# Mutating a nanobody against a Sphingopyxis DUF2087 protein

An arginine flanked by a lysine and a tyrosine marked one edge of the site on the target, a DUF2087 domain-containing protein from an unclassified Sphingopyxis. The rest was largely helical, mixing hydrophobic and charged side chains.

Target sequence: MVRSGPAALFGRLSTLLRNIAPGTNRNDQVMALIAACISEGVVTKREIIAVTGLLGFKRYHVTQHLDYGVGHDRASGLWRRNRDGSYSLFA

Starting nanobody: QVQLQESGGGLVQPGGSLRLSCAASGSISSIDFAGWYRQAPGKQREPVAISISESRTLYAEPVKGRFTISRDNAQNKVYLQMNSLKPEDTAVYYCWLEFVGSDGSSWGQGTQVTVSS

Computed backbone of the complex, before any changes:
């Protein structure tokens, strides 16, 4: 299996930010970045905060949106918070 | 307030090496996260490397295998060892730090790296 892994994640996240239309709401950018992190295996709050922080997003802003996106299913949220403190996208 | 000072940049031939350093001073706690960005003229700033912890590091694909981020938490210093340098690595390199208990990040003023034959 060719693993893009966390190192390739920086490239994909940077490309995501470049390809989001100018003027896209910062809240929407944060939500997209968090989802991208989770989908690529960056799944703990600490890791997500670190990666998005390097991309220019503040810890408080990221934490707030990570918490806001939590739900029980696709209708109620963007991701779930697992018992071990990690986050998963809904299938 | 926290002051960051990058050093170690310069002019180097392709295939050469440089070691960048970032020293933090001021009213600071321990380093939580550390990272490096770079920006070439006319291009957007891009992430280079991040140290999430002493054992968890991530690198941008163009530098993987060539660059190594490290840190000295006791001295509040962060390093970027750059090997096998290419002209494409020419940029101003910026240190980024976030400290435990801090609400914000700190950025340095940058150090120029020029790789030219």
């Amino acid at each position: 299996m060719v693993r893009s892994g966390p190192a390739a994640l920086f490239g994909r996240l940077s490309t995501l930010l470049r390809n989001i239309a100018p003027g896209t709401n910062r809240n929407d950018q944060v939500m997209a970045l968090i989802a991208a992190c989770i989908s690529e295996g960056v799944v703990t709050k600490r890791e997500i905060i670190a990666v998005t922080g390097l991309l220019g997003f503040k810890r408080y802003h990221v934490t707030q949106h990570l918490d806001y996106g939590v739900g029980h299913d696709r209708a109620s949220g963007l991701w779930r918070r697992n018992r071990d403190g990690s986050y998963s996208l809904f299938a | 307030q926290v002051q960051l000072q990058e050093s170690g940049g310069g002019l180097v031939q392709p295939g050469g090496s440089l070691r960048l350093s970032c020293a933090a001073s001021g009213s600071i706690s321990s380093i939580d996260f550390a990272g490096w960005y770079r920006q070439a003229p006319g291009k957007q700033r891009e992430p280079v490397a991040i140290s999430i912890s002493e054992s968890r590091t991530l690198y941008a694909e163009p530098v993987k295998g060539r660059f190594t981020i490290s840190r000295d938490n006791a001295q509040n210093k962060v390093y970027l060892q750059m090997n096998s340098l290419k002209p494409e690595d020419t940029a101003v390199y910026y240190c980024w730090l976030e400290f435990v208990g801090s609400d914000g990040s700190s950025w340095g003023q940058g150090t120029q790296v020029t790789v030219s034959s």

Every structure and outcome here came from computation, and none from an experiment. Residues are numbered sequentially along each chain, not by an antibody scheme. Each trial was made from, and compared with, the best design so far, called the template.

Trial 1. Methionine went in place of Glu98, a CDR3 residue that lay against target Arg59 and formed a salt bridge with it. As I read the prediction, this was a gain for binding. Met98 still rested on Arg59, and new hydrogen bonds joined the backbones of binder Phe99 and Ser102 to that arginine, and binder Gln44 to target Arg18. Target Arg46 lost a backbone hydrogen bond from binder Asp32, but also the nearby like charge of binder Arg71. A flexible, neutral side chain may have let CDR3 settle better. Met98 entered the template.

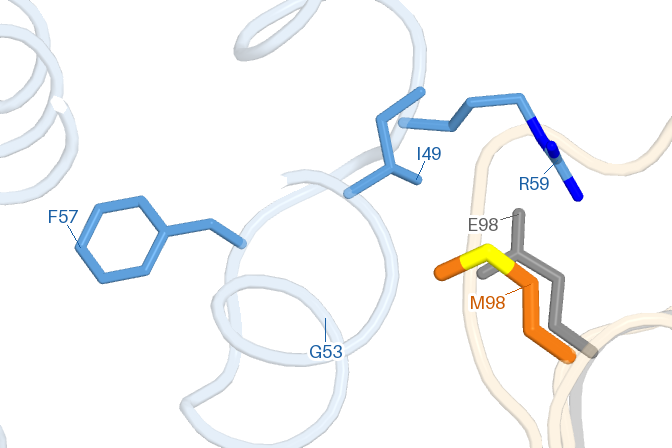
Methionine (orange) in place of Glu98 (gray), with target Ile49, Gly53, Phe57 and Arg59 in blue. Only one of the repeated predictions is pictured each time, with dashes for its possible hydrogen bonds; some don't hold up in repeat predictions, and the text doesn't count them.

Trial 2. Glutamate went in place of Asp32, which formed salt bridges from CDR1 to target Arg46 and Arg59. The sequence containing it was predicted to bind about as tightly as the template, which was retained. Both bridges survived, suggesting that the flexible arginines accommodated a longer acid.

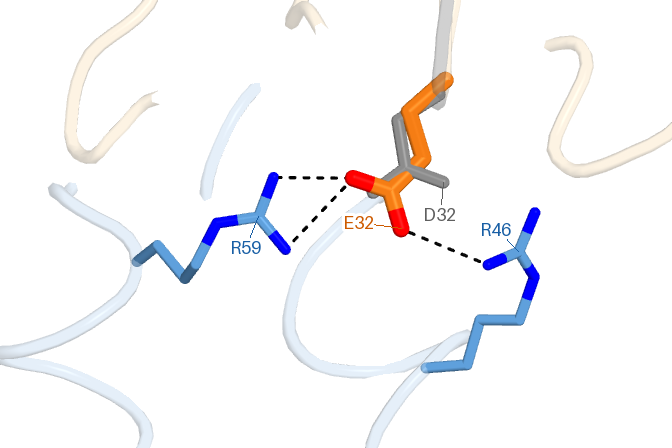
Glutamate in place of Asp32, with target Arg46 and Arg59.

Trial 3. Leucine was tried in place of Arg56, the CDR2 salt-bridge partner of target Glu47. The computed binding outlook was strongly negative. The variant could not be placed reliably on the target, so no contacts showed whether the missing charge or the leucine itself was responsible.

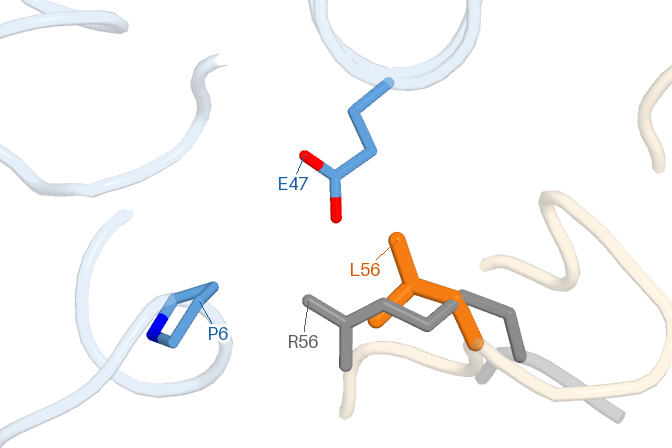
Leucine in place of Arg56, laid onto the template's pose, with target Pro6 and Glu47.

Trial 4. Leucine went in place of Ile50, a CDR2 residue nestled against target Phe10, Ala50 and Leu54. The prediction called binding improved relative to the template. Leu50 kept those partners and reached target Val51, although binder Arg71 again approached target Arg46. Branching farther from the backbone probably fitted this hydrophobic patch better. Leu50 was carried forward.

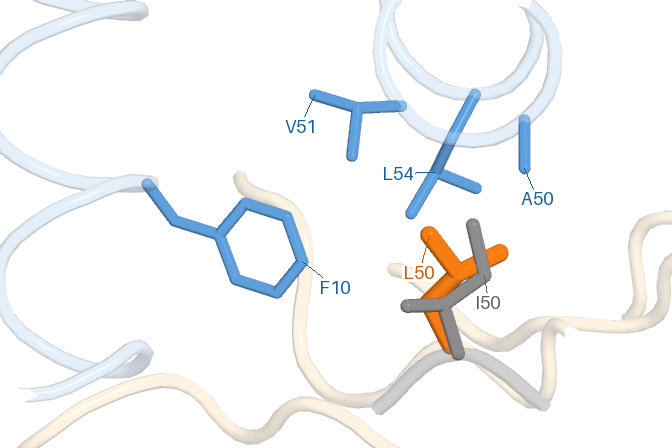
Leucine in place of Ile50, with target Phe10, Ala50, Val51 and Leu54.

Trial 5. Methionine went in place of Phe33, whose ring extended from CDR1 onto target Arg46, Ile49 and Ala50. The variant's modelled grip loosened sharply, and no dependable bound structure emerged. A flexible chain may have been a poor substitute for a broad, rigid ring.

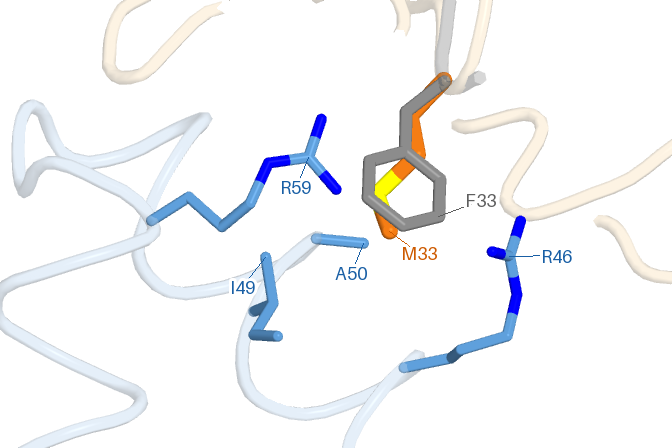
Methionine in place of Phe33, with target Arg46, Ile49, Ala50 and Arg59.

Trial 6. Alanine was tried in place of Arg56, still paired with target Glu47. The bottom line was little change in predicted binding, and the template stood. Ala56 made no lasting target contact, so the salt bridge appeared dispensable. The earlier loss therefore probably reflected something particular to leucine, perhaps its hydrophobic bulk.

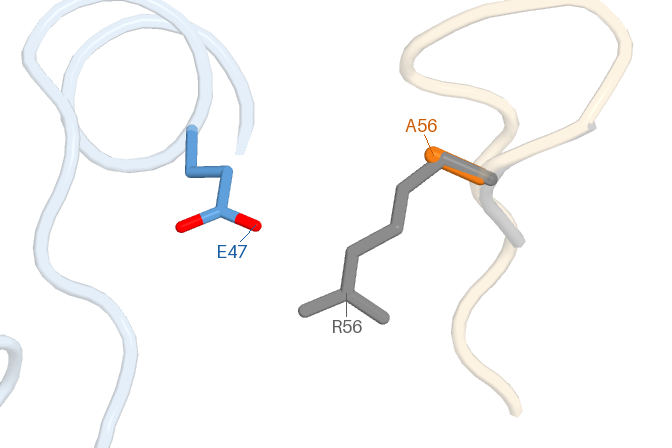
Alanine in place of Arg56, with target Glu47.

Trial 7. Three mutations came together: glutamate in place of Asp32, asparagine in place of Arg56 and aspartate in place of Gly104. The first two positions bridged to target Arg46 and Arg59 and to target Glu47, respectively, while Gly104 in CDR3 grazed target Lys58. To my eye, the set was a non-event for predicted binding, and it was not kept. Glu32 held both bridges, Asn56 only brushed target Arg3 and Glu47, and Asp104 paired with Lys58. A new salt bridge may merely repay the cost of pulling its charges from water.

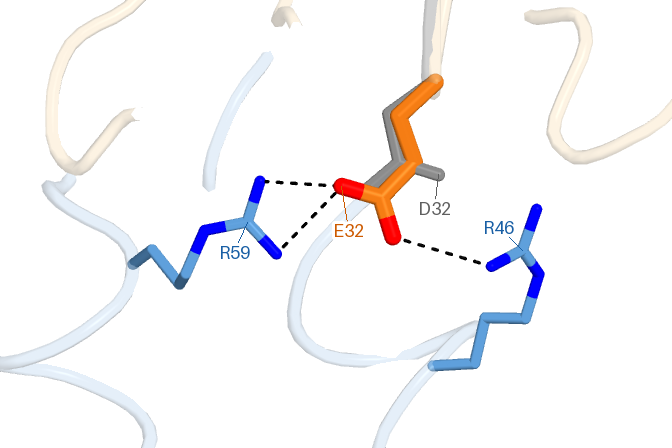
Glutamate in place of Asp32, one of this trial's mutations, with target Arg46 and Arg59.

Trial 8. Tyrosine went in place of Phe99 in CDR3, whose backbone hydrogen-bonded to target Arg59. The resulting sequence was expected to bind with roughly unchanged tightness, so Phe99 stayed. The backbone bond persisted, and the added hydroxyl apparently found no partner on the target.

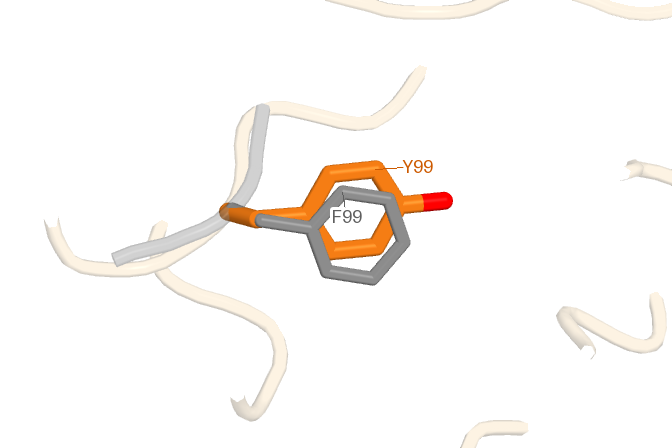
Tyrosine in place of Phe99, with no target residue close enough to draw.

Trial 9. Tyrosine went in place of Leu50, which touched target Phe10, Ala50, Val51 and Leu54. The predicted outlook for binding was far worse, with no trustworthy placement of the nanobody. A patch that accepted isoleucine and preferred leucine probably lacked room for a large ring with a polar tip.

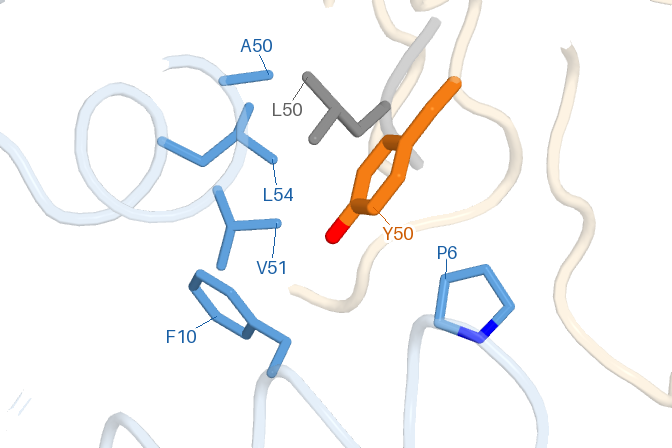
Tyrosine in place of Leu50, with target Pro6, Phe10, Ala50, Val51 and Leu54.

Trial 10. Tryptophan was tried in place of Ser102, another CDR3 residue bonded through its backbone to target Arg59. The computed call was essentially unchanged binding, leaving the template as it was. Trp102 made the same bond, and its ring presumably pointed away from the interface.

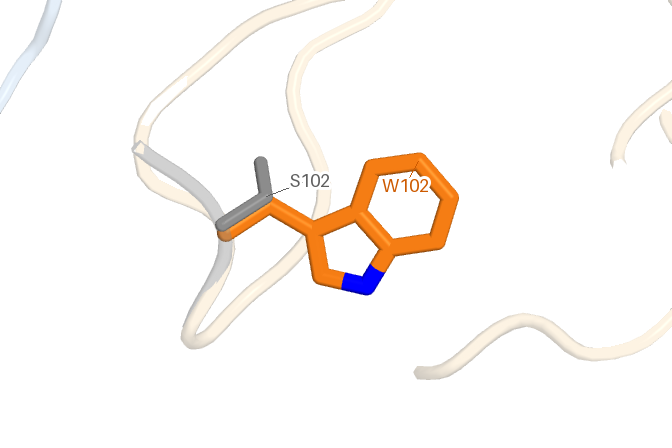
Tryptophan in place of Ser102, with no target residue near enough to show.

Trial 11. Glycine went in place of Asp103. This CDR3 residue leaned on target Lys58 and Tyr60, shared a backbone-to-backbone hydrogen bond with target Arg59, and also bonded to the backbones of Arg59 and Tyr60. The predicted grip on the target became far looser, and the bound arrangement was uncertain. Glycine probably removed an anchor while making the loop more mobile.

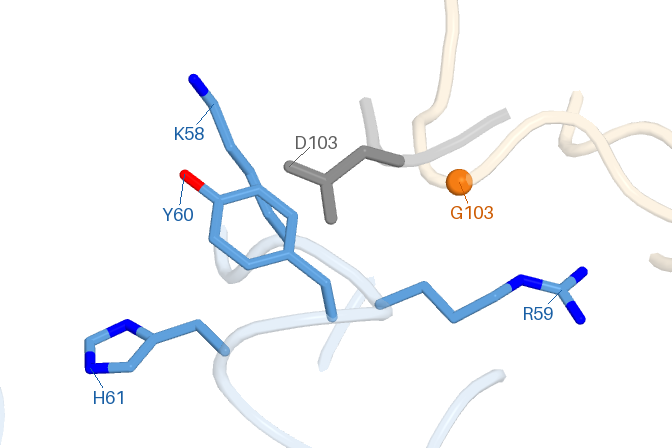
Glycine in place of Asp103, with target Lys58, Arg59, Tyr60 and His61.

Trial 12. Isoleucine went in place of Trp96, which lay over target Gly53 and Leu54 at the base of CDR3. The upshot was much poorer predicted binding, without a credible complex to inspect. Glycine leaves a shallow spot on a helix, which a flat indole may have covered better than a smaller, branched side chain.

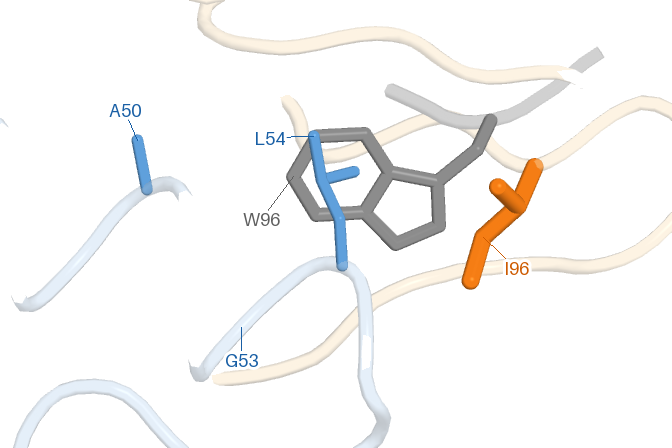
Isoleucine in place of Trp96, with target Ala50, Gly53 and Leu54.

Trial 13. Leucine was tried in place of Tyr59, a CDR2 residue that skimmed target Pro6, Ala7 and Phe10. As I saw it, predicted binding hardly moved, and the template kept tyrosine. Leu59 lightly touched Ala7 and Phe10, suggesting a peripheral position with little at stake.

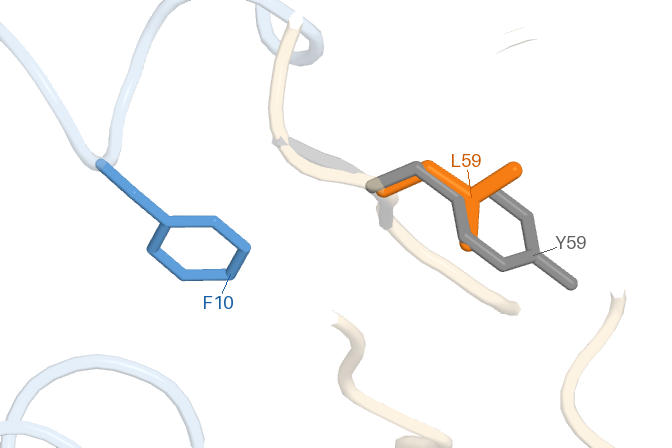
Leucine in place of binder Tyr59, with target Phe10.

Trial 14. Tyrosine went in place of Asp32, the binder acid linking target Arg46 and Arg59. This sequence was predicted to bind far more loosely and gave no reliable pose. Since glutamate had been tolerated, the likely cause was the lost negative charge, the ring's bulk, or both.

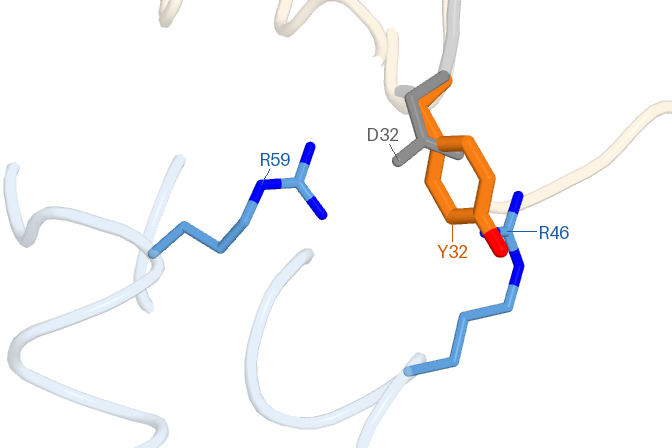
Tyrosine in place of Asp32, laid onto the template's pose, with target Arg46 and Arg59.

Trial 15. The binder received lysine in place of Ile52, isoleucine in place of Val100 and lysine in place of Gly101. In CDR2, Ile52 had rested on target Glu47 and Ala50 and made a backbone hydrogen bond to target Arg46. In CDR3, Val100 had grazed target Arg59, and the Gly101 backbone had bonded to target Tyr60. The modelled binding outlook was very poor, with no convincing complex. Added positive charge near the target's arginines may have hurt, but no single mutation could be blamed.

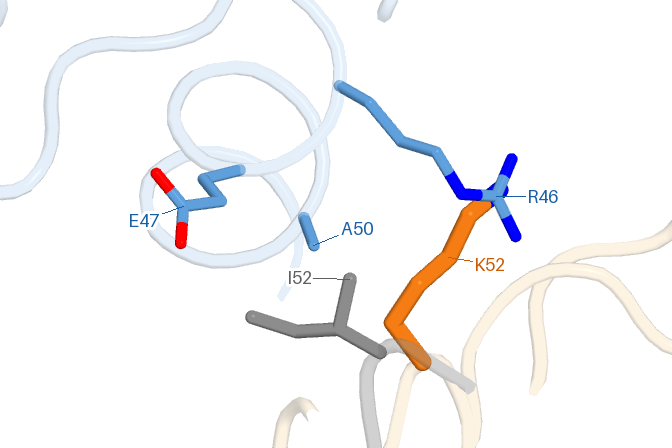
Lysine in place of Ile52, laid onto the template's pose, with target Arg46, Glu47 and Ala50.

Trial 16. Glutamate in place of Asp32 and asparagine in place of Arg56 returned, now with aspartate in place of Ser102. The old residues had supplied, in order, the bridges to target Arg46 and Arg59, the bridge to target Glu47, and a backbone bond to Arg59. The call was improved predicted binding, and all three entered the template. Glu32 kept its bridges, Asn56 scarcely reached Glu47, Asp102 kept the backbone bond, and binder Arg71 no longer sat near target Arg46. Comparison with trial 7 pointed toward Asp102, perhaps through added negative charge beside a basic surface, but it formed no new salt bridge and was never tested alone.

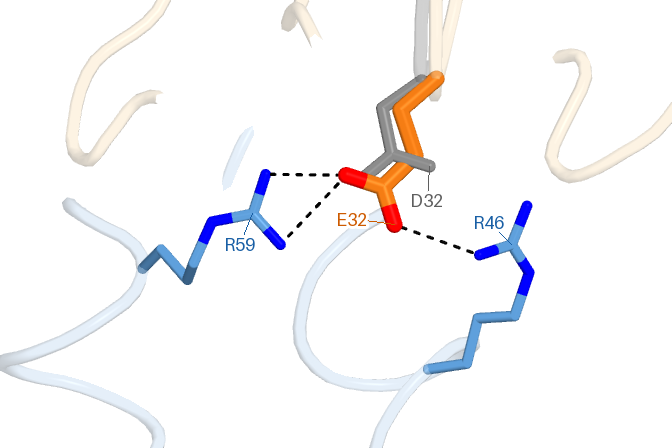
Glutamate in place of Asp32 within this combination, with target Arg46 and Arg59.

That last template was the best design overall, with predicted binding far better than the start. It carried Glu32, Leu50, Asn56, Met98 and Asp102, and its interface was modelled with confidence.

Final nanobody: QVQLQESGGGLVQPGGSLRLSCAASGSISSIEFAGWYRQAPGKQREPVALSISESNTLYAEPVKGRFTISRDNAQNKVYLQMNSLKPEDTAVYYCWLMFVGDDGSSWGQGTQVTVSS

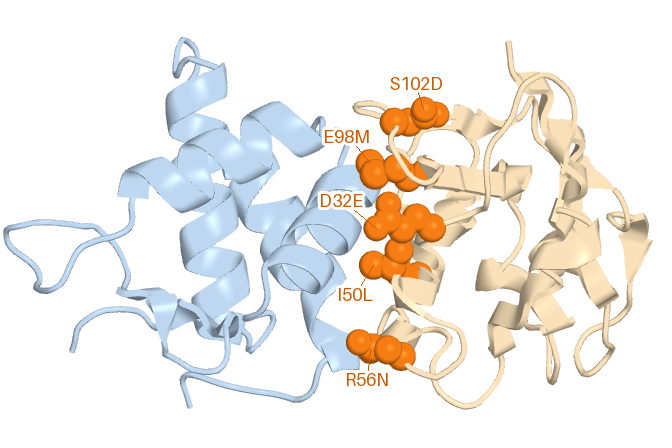
The whole final complex, with the target pale blue, the binder pale orange and side chains that differ from the start as orange spheres.

The predictions favored a closely fitted hydrophobic center: binder Leu50 on target Phe10, Ala50, Val51 and Leu54, the ring of binder Phe33 on target Arg46, Ile49 and Ala50, and binder Trp96 over target Gly53 and Leu54. Around it, they favored either acid at binder position 32 for target Arg46 and Arg59, binder Asp103 against the backbone of target Arg59 and Tyr60, and methionine over glutamate at binder position 98. Binder Asp102 was favored in company with Glu32 and Asn56.

Binder positions 59, 99 and 102 tolerated the replacements tried, and position 56 accepted alanine or asparagine. The predictions argued against leucine at 56, tyrosine at 32 or 50, giving up the rings at 33 or 96, glycine at 103, and the combination of Lys52, Ile100 and Lys101.